# Fitting a minibinder to a thiosulfate sulfurtransferase

The surface this binder covers is a patch of helices and neighbouring loops on a thiosulfate sulfurtransferase from a Marinimicrobia bacterium. Hydrophobic side chains lie there among serines and charged residues.

Target sequence: MSFQDISIKDFKRDLKHKALIIDIRDEESYHRGNISGSVNYNSEDIIKLIEESVKKEQRNKNIVICCYHGNSSRKVASFLSENGFNNIYSLIGGFSAWQNS

The starting minibinder, 81 residues long: MSADEVIEFLIRRLDEEAEEYGSADLLVLALKVALAKRRGKSLDEILNILRDFIREGIRRGGSREIIQTVIDILEEGERKR

Co-folded model of the target and the binder:
Amino acid sequence: MSFQDISIKDFKRDLKHKALIIDIRDEESYHRGNISGSVNYNSEDIIKLIEESVKKEQRNKNIVICCYHGNSSRKVASFLSENGFNNIYSLIGGFSAWQNS
Amino acid sequence: MSADEVIEFLIRRLDEEAEEYGSADLLVLALKVALAKRRGKSLDEILNILRDFIREGIRRGGSREIIQTVIDILEEGERKR
Repeated sequence: MSFQDISIKDFKRDLKHKALIIDIRDEESYHRGNISGSVNYNSEDIIKLIEESVKKEQRNKNIVICCYHGNSSRKVASFLSENGFNNIYSLIGGFSAWQNS
Repeated sequence: MSADEVIEFLIRRLDEEAEEYGSADLLVLALKVALAKRRGKSLDEILNILRDFIREGIRRGGSREIIQTVIDILEEGERKR
């Protein structure tokens, strides 16, 4: 019932091609630039995701949480890991690190 | 305004402020309240979520006044029976 931090390097290698990439930044920031393939989620979207975790196959879905700098995503990742998900990751450095990589 | 409507208003306001100020603490609070409401938790259980946030987040609160106002409204509604 815990999340893992993941570096940009490991994310690109292991997860970008297969994980659900959730961007929790504000809508305006997301539209100005985001990780290709990511989706912008608010609280309602995250609650719907949690409802899916009742199904066993959804509990092991790889999910990467991205915020702007990597701090906020850890709190949301912790919440998700406590609420049914086994493979939650927080992207170290967030979108800012992604942009500079 | 019913307790349900007040709680829905709070969730929307927390989402808006979390986005506007980039606050993960507010986003997580919105998530906790929304999930509790969706799972049919009691008003007391939802109030405890809000009270815990106020207690923990004294240094974090841009939205403390709004949250406290909602607590006061919900508590007042419970007493006027």

The binder's second helix does most of the touching. Its Leu27, Val28, Leu31 and Leu35 cover a hydrophobic area that includes the target's Ile46, Ile47, Val76 and Phe79, while its Asp25 and Arg38 form salt bridges with target Lys75 and Glu51. From the first helix, Asp15 hydrogen-bonds to target Ser43.

Every structure and every effect on binding described here comes from computation, not experiment. Each variant is built on the running best, and its substitutions carry forward only if it ranks higher.

## Arg38→Tyr

Is Arg38→Tyr expected to increase the binder's affinity for the target? No change is expected. On the second helix, tyrosine gives up arginine's salt bridge to target Glu51 and rests against Glu51 and Ile47 instead. Binder Arg39 picks up the bridge, which may compensate, while binder Leu27 and Leu31 lose some contact.

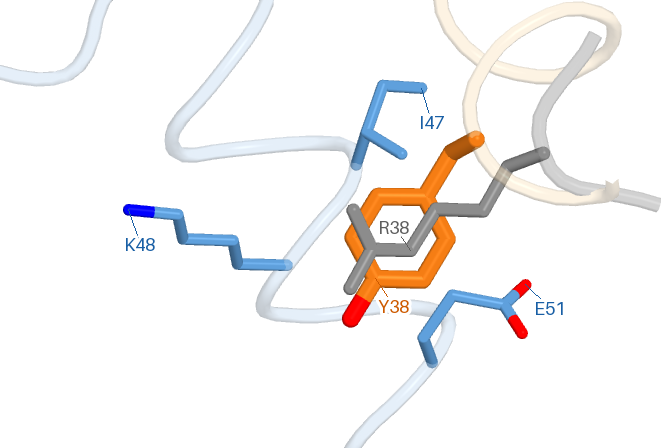
Arg38→Tyr, with the old side chain in gray, the new one in orange, and target Ile47, Lys48 and Glu51 in blue. Dashes in these pictures mark polar contacts in a single prediction; a bond that most other predictions lack is treated as absent in the text.

## Leu31→Phe + Leu35→Ala

Does Leu31→Phe + Leu35→Ala strengthen, weaken or preserve predicted binding? It weakens it greatly, by this estimate. Binder Leu31 sat against target Ser43, Ile46, Ile47 and Phe79, and Leu35 against Ile47. The variant cannot be placed reliably on the target, so its contacts are unknown. The ring may crowd the interface, or alanine may remove useful hydrophobic surface; the two cannot be separated here.

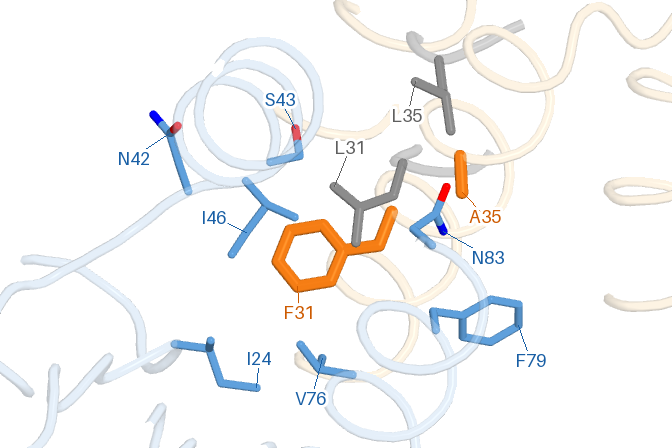
Leu31→Phe + Leu35→Ala, with target residues including Ser43, Ile46, Val76 and Phe79.

## Leu35→Met

Any predicted binding penalty from Leu35→Met? None, and no bonus either. The flexible methionine keeps leucine's contact with target Ile47 and also reaches Ile50 and Phe79, but binder Lys32 loses its own contact with Phe79. The changes may simply offset each other.

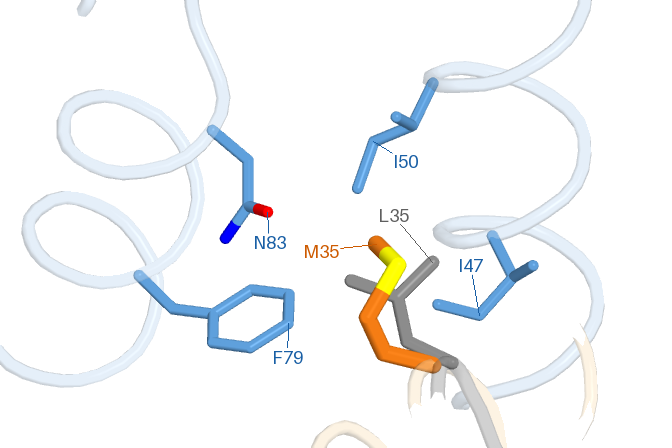
Leu35→Met beside target Ile47, Ile50, Phe79 and Asn83.

## Lys32→Thr

Would Lys32→Thr count as an affinity-maturing change? No, modelled affinity stays flat. The long lysine on the second helix lies against target Phe79, whereas the shorter threonine only grazes the ring. That contact seems to contribute little.

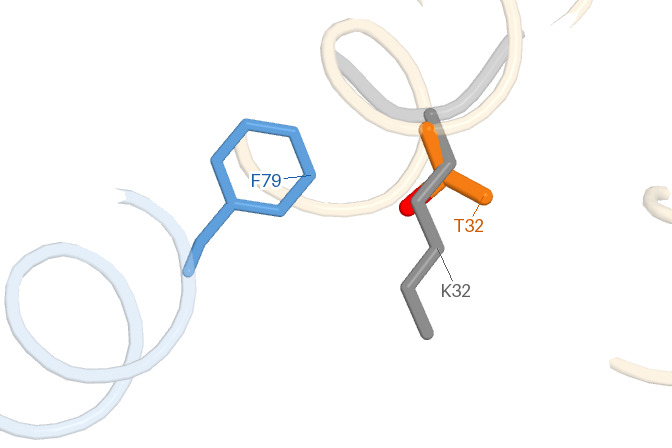
Lys32→Thr beside target Phe79.

## Asp25→Glu

Is the Asp25→Glu version a better binder than the running best? No, they are predicted to be on par. Aspartate, early in the second helix, forms a salt bridge with target Lys75. Glutamate has the same charge but hardly meets that lysine. Losing the bridge appears cheap, as it often is when water competes for the charges.

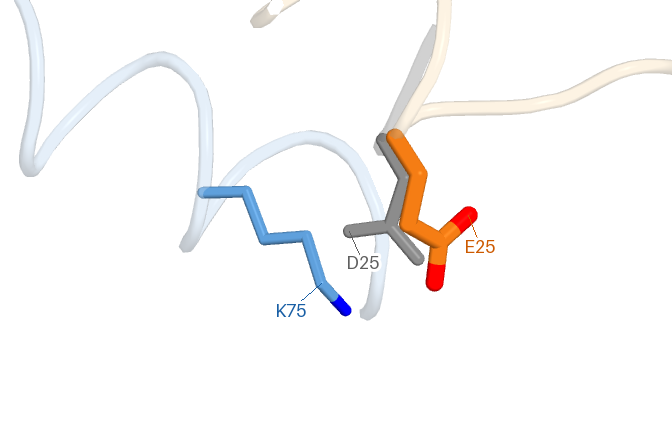
Asp25→Glu beside target Lys75.

## Lys32→Trp

Does Lys32→Trp retain, exceed or fall short of the running best's computed binding? It retains it. Tryptophan leans on target Phe79 as lysine did. Binder Leu35 switches from target Ile47 to Phe79, binder Asp15 gains a hydrogen bond to the backbone of target Ser43, and binder Ala24 parts from target Lys75. Position 32 seems indifferent to the extra bulk.

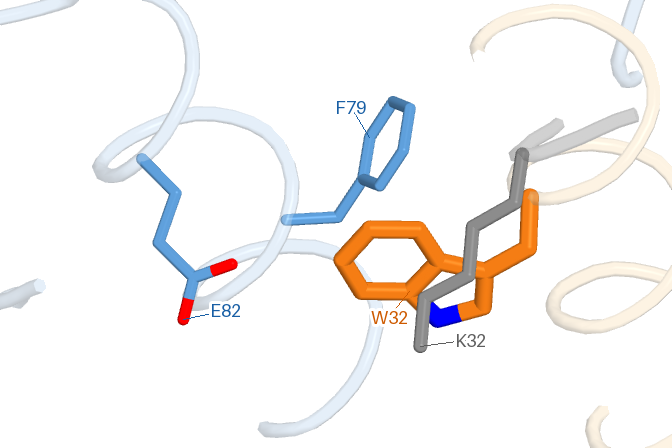
Lys32→Trp with target Phe79 and Glu82.

## Arg60→Lys

Is Arg60→Lys expected to raise affinity? No, it is expected to stay the same. This third-helix swap keeps the positive charge, and neither residue makes lasting contact with the target. The starting design remains the running best.

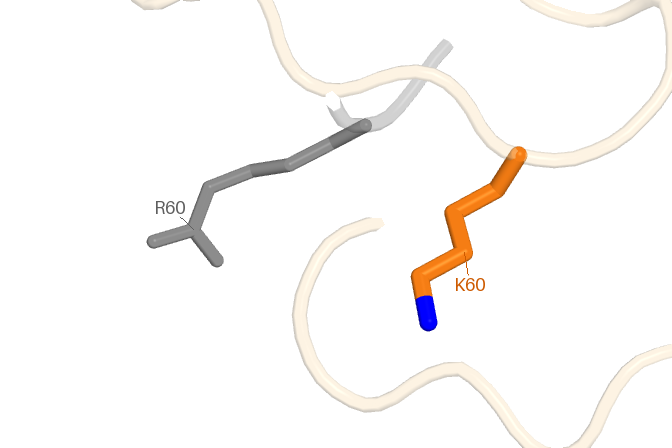
Arg60→Lys, with the old binder laid onto the new pose and no target residue close enough to draw.

## Leu31→Ser

What is the best estimate for Leu31→Ser: stronger, weaker or unchanged binding? Stronger, by this prediction, and the variant becomes the running best. Serine keeps only Phe79 among leucine's target partners, yet binder Leu27 now reaches target Asn42 and Ile46, and binder Val28 reaches Phe79.

A smaller residue in the middle of the second helix plausibly lets its neighbours settle closer. That would also fit the earlier result with phenylalanine here, although that variant carried another substitution.

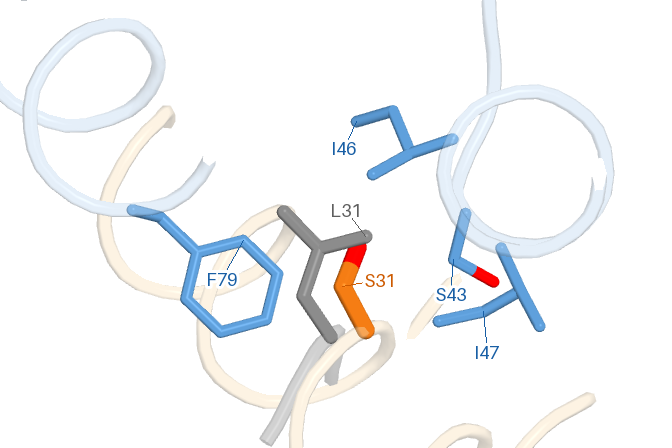
Leu31→Ser facing target Ser43, Ile46, Ile47 and Phe79.

## Ala24→Gly

Does Ala24→Gly carry a binding penalty? None; the prediction is a bonus, and Gly24 joins Ser31 in the running best. Alanine, at the start of the second helix, touched target Ser72 and Lys75. With its methyl group gone, the backbones of binder Gly24 and nearby Gly22 both hydrogen-bond to Ser72, probably because the chain can approach more closely. A close approach of like charges, binder Glu19 and target Asp26, also disappears.

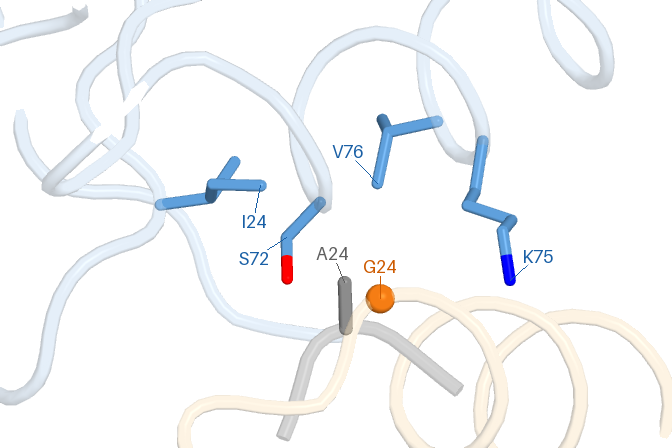
Ala24→Gly with target Ile24, Ser72, Lys75 and Val76.

## Asp15→Asn

Would Asp15→Asn mature the binder's affinity? No, it erodes predicted affinity. In the running best, this first-helix aspartate hydrogen-bonds to both the side chain and the backbone of target Ser43. Asparagine is similar in size but loses the backbone bond. A likely reason is that its amide replaces an accepting oxygen with a donor group and removes the charge.

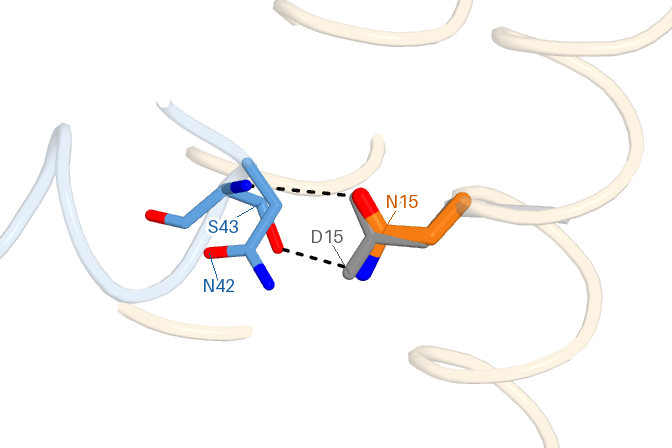
Asp15→Asn beside target Asn42 and Ser43.

## Asp15→Phe + Ala34→Ile

Does Asp15→Phe + Ala34→Ile make a better binder than the running best? No, it is predicted to be a far poorer one. Phenylalanine touches target Ser43 but cannot supply aspartate's hydrogen bonds, while isoleucine on the second helix meets target Ile47 as alanine did.

Binder Leu27 and Ser31 gain hydrogen bonds to Ser43, but binder Gly22 loses its bond to target Ser72, and binder Glu19 and Val28 lose contacts too. The asparagine result casts suspicion on position 15, though isoleucine may share the blame.

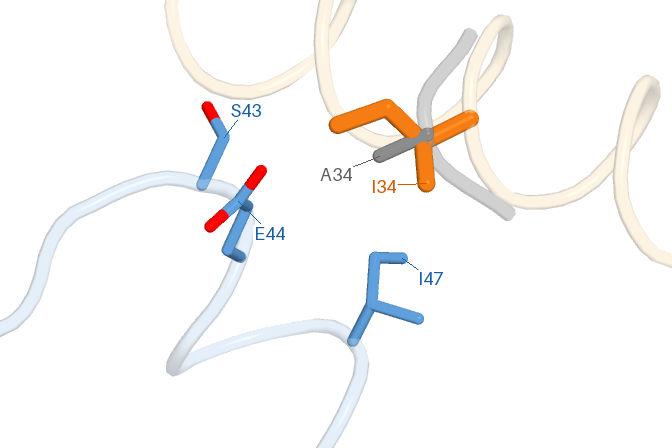
The Ala34→Ile substitution with target Ser43, Glu44 and Ile47.

## Glu19→Phe + Ala34→Val

Does Glu19→Phe + Ala34→Val match, exceed or fall short of the running best's predicted binding? It exceeds it, and both substitutions carry forward. On the first helix, glutamate lay against target Asp26, another acid; the uncharged ring now spreads across Arg25, Asp26 and Asn42. Valine keeps alanine's contact with target Ile47 and adds Ser43 and Glu44.

Binder Ser31 also gains contact with Ile47, while binder Glu8 comes near the like-charged target Glu44. Broader packing may outweigh that repulsion, but neither substitution can be credited alone.

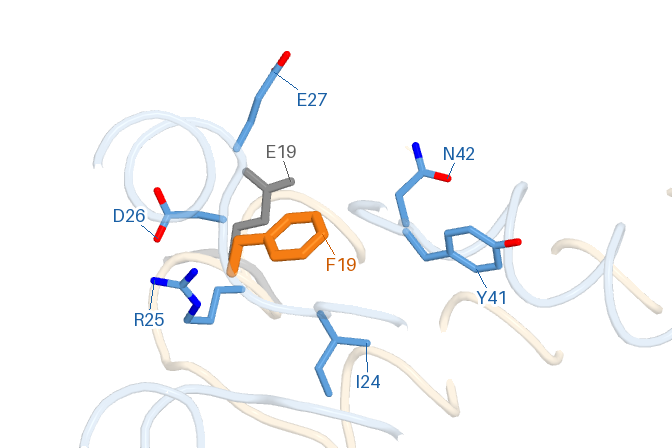
The Glu19→Phe substitution with target residues including Arg25, Asp26, Tyr41 and Asn42.

## Leu10→Ile + Gly62→Leu

Should we expect higher affinity from Leu10→Ile + Gly62→Leu? No, no change is predicted. Binder position 10 is in the first helix and position 62 in a loop, and neither engages the target steadily before or after.

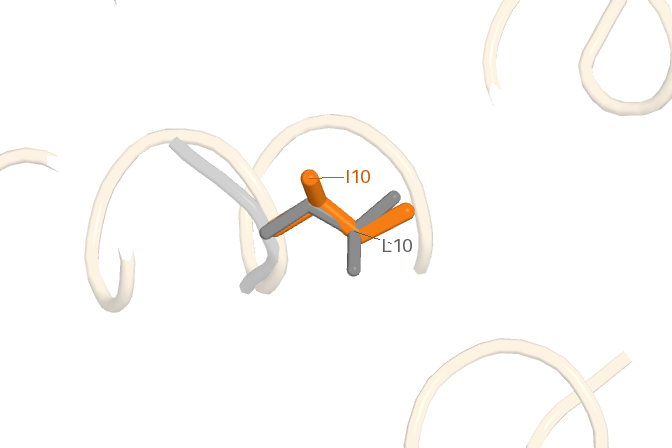
The Leu10→Ile substitution, with no target residue near enough to draw.

## Ser63→Pro

Is Ser63→Pro predicted to strengthen, weaken or preserve binding? It weakens it sharply, by this estimate. Neither residue at this binder loop position holds on to the target, and the only contact lost is between binder Phe19 and target Asn42. That hardly explains so large a drop. Proline restricts the backbone and lacks an amide hydrogen, so it might disturb how the helices sit together.

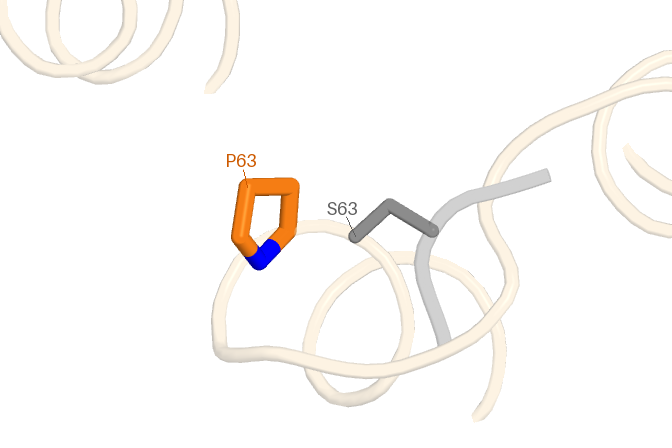
Ser63→Pro, with the old binder overlaid on the new pose and no target residue within drawing range.

## Gly57→Ala

Any cost to modelled binding from Gly57→Ala? None, and no gain. Alanine generally suits a helix better than glycine does, but this third-helix position has no stable target contact with either residue.

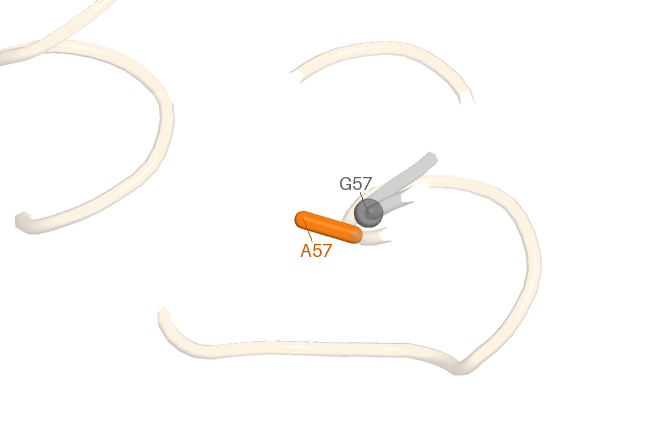
Gly57→Ala, with no target residue close enough to show.

## Glu17→Lys

Would Glu17→Lys qualify as affinity-maturing? No, computed affinity stays level. The charge reverses on the binder's first helix, but neither side chain has a steady partner on the target, which probably explains the tolerance.

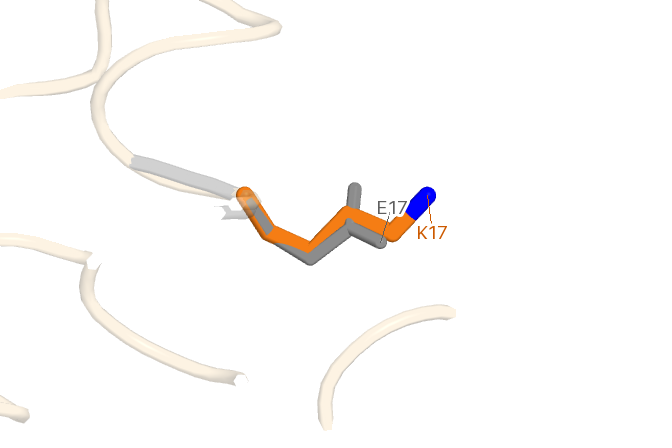
Glu17→Lys, with no target residue near enough to appear.

## Asp44→Glu + Arg60→Lys

Is the Asp44→Glu + Arg60→Lys version predicted to bind better than the running best? No, the two are on par. Both substitutions preserve charge on the binder's third helix, and neither position is in regular contact with the target before or after.

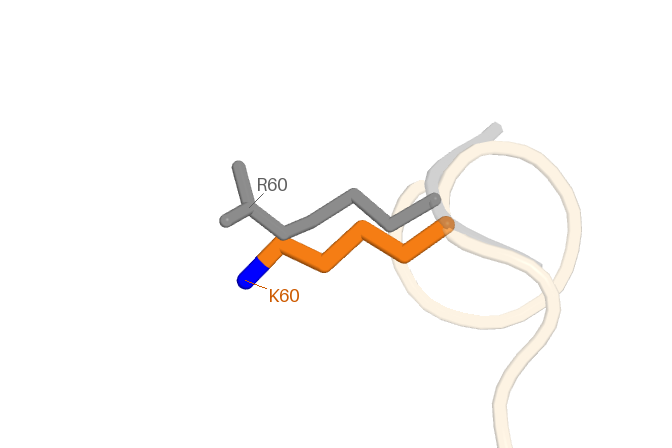
The Arg60→Lys substitution, with no target residue close enough to draw.

## The resulting design

The overall best combines Glu19→Phe + Ala24→Gly + Leu31→Ser + Ala34→Val. It ranks far above the start, and its interface is predicted with confidence.

Final sequence: MSADEVIEFLIRRLDEEAFEYGSGDLLVLASKVVLAKRRGKSLDEILNILRDFIREGIRRGGSREIIQTVIDILEEGERKR

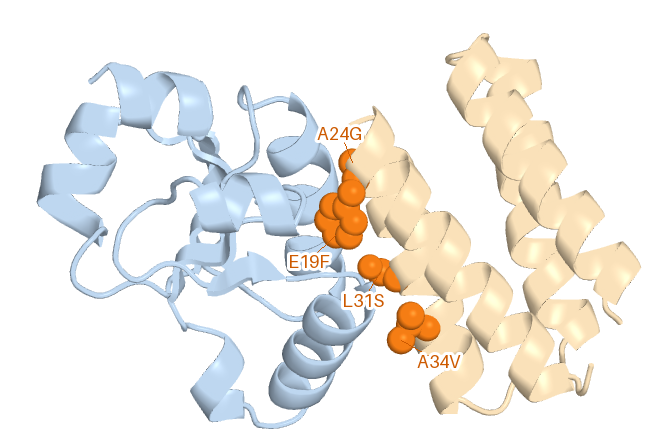
The whole final complex, with the target in pale blue, the binder in pale orange and the side chains that differ from the start as orange spheres.

## What this target wants from a binder

The predictions favor a closely fitting second helix, with hydrophobic Leu27, Val28 and Leu35 covering the target's Ile46, Ile47, Val76 and Phe79. Small residues belong among them: serine at binder position 31, which seems to let its neighbours pack, and glycine at 24, where the backbone bonds to target Ser72.

On the first helix, they favor aspartate at position 15, hydrogen-bonded to both the side chain and the backbone of target Ser43. Binder Phe19 over the target's Arg25 and Asp26, together with a compact Val34 by target Ile47, extends the interface, though these two were only tested as a pair.

Binder position 32 tolerates quite different side chains, and the salt bridges from positions 25 and 38 each look replaceable in the starting design. The changes to avoid, by these predictions, are replacing Asp15, combining phenylalanine at 31 with alanine at 35, and putting proline at loop position 63, even though it lies outside the interface.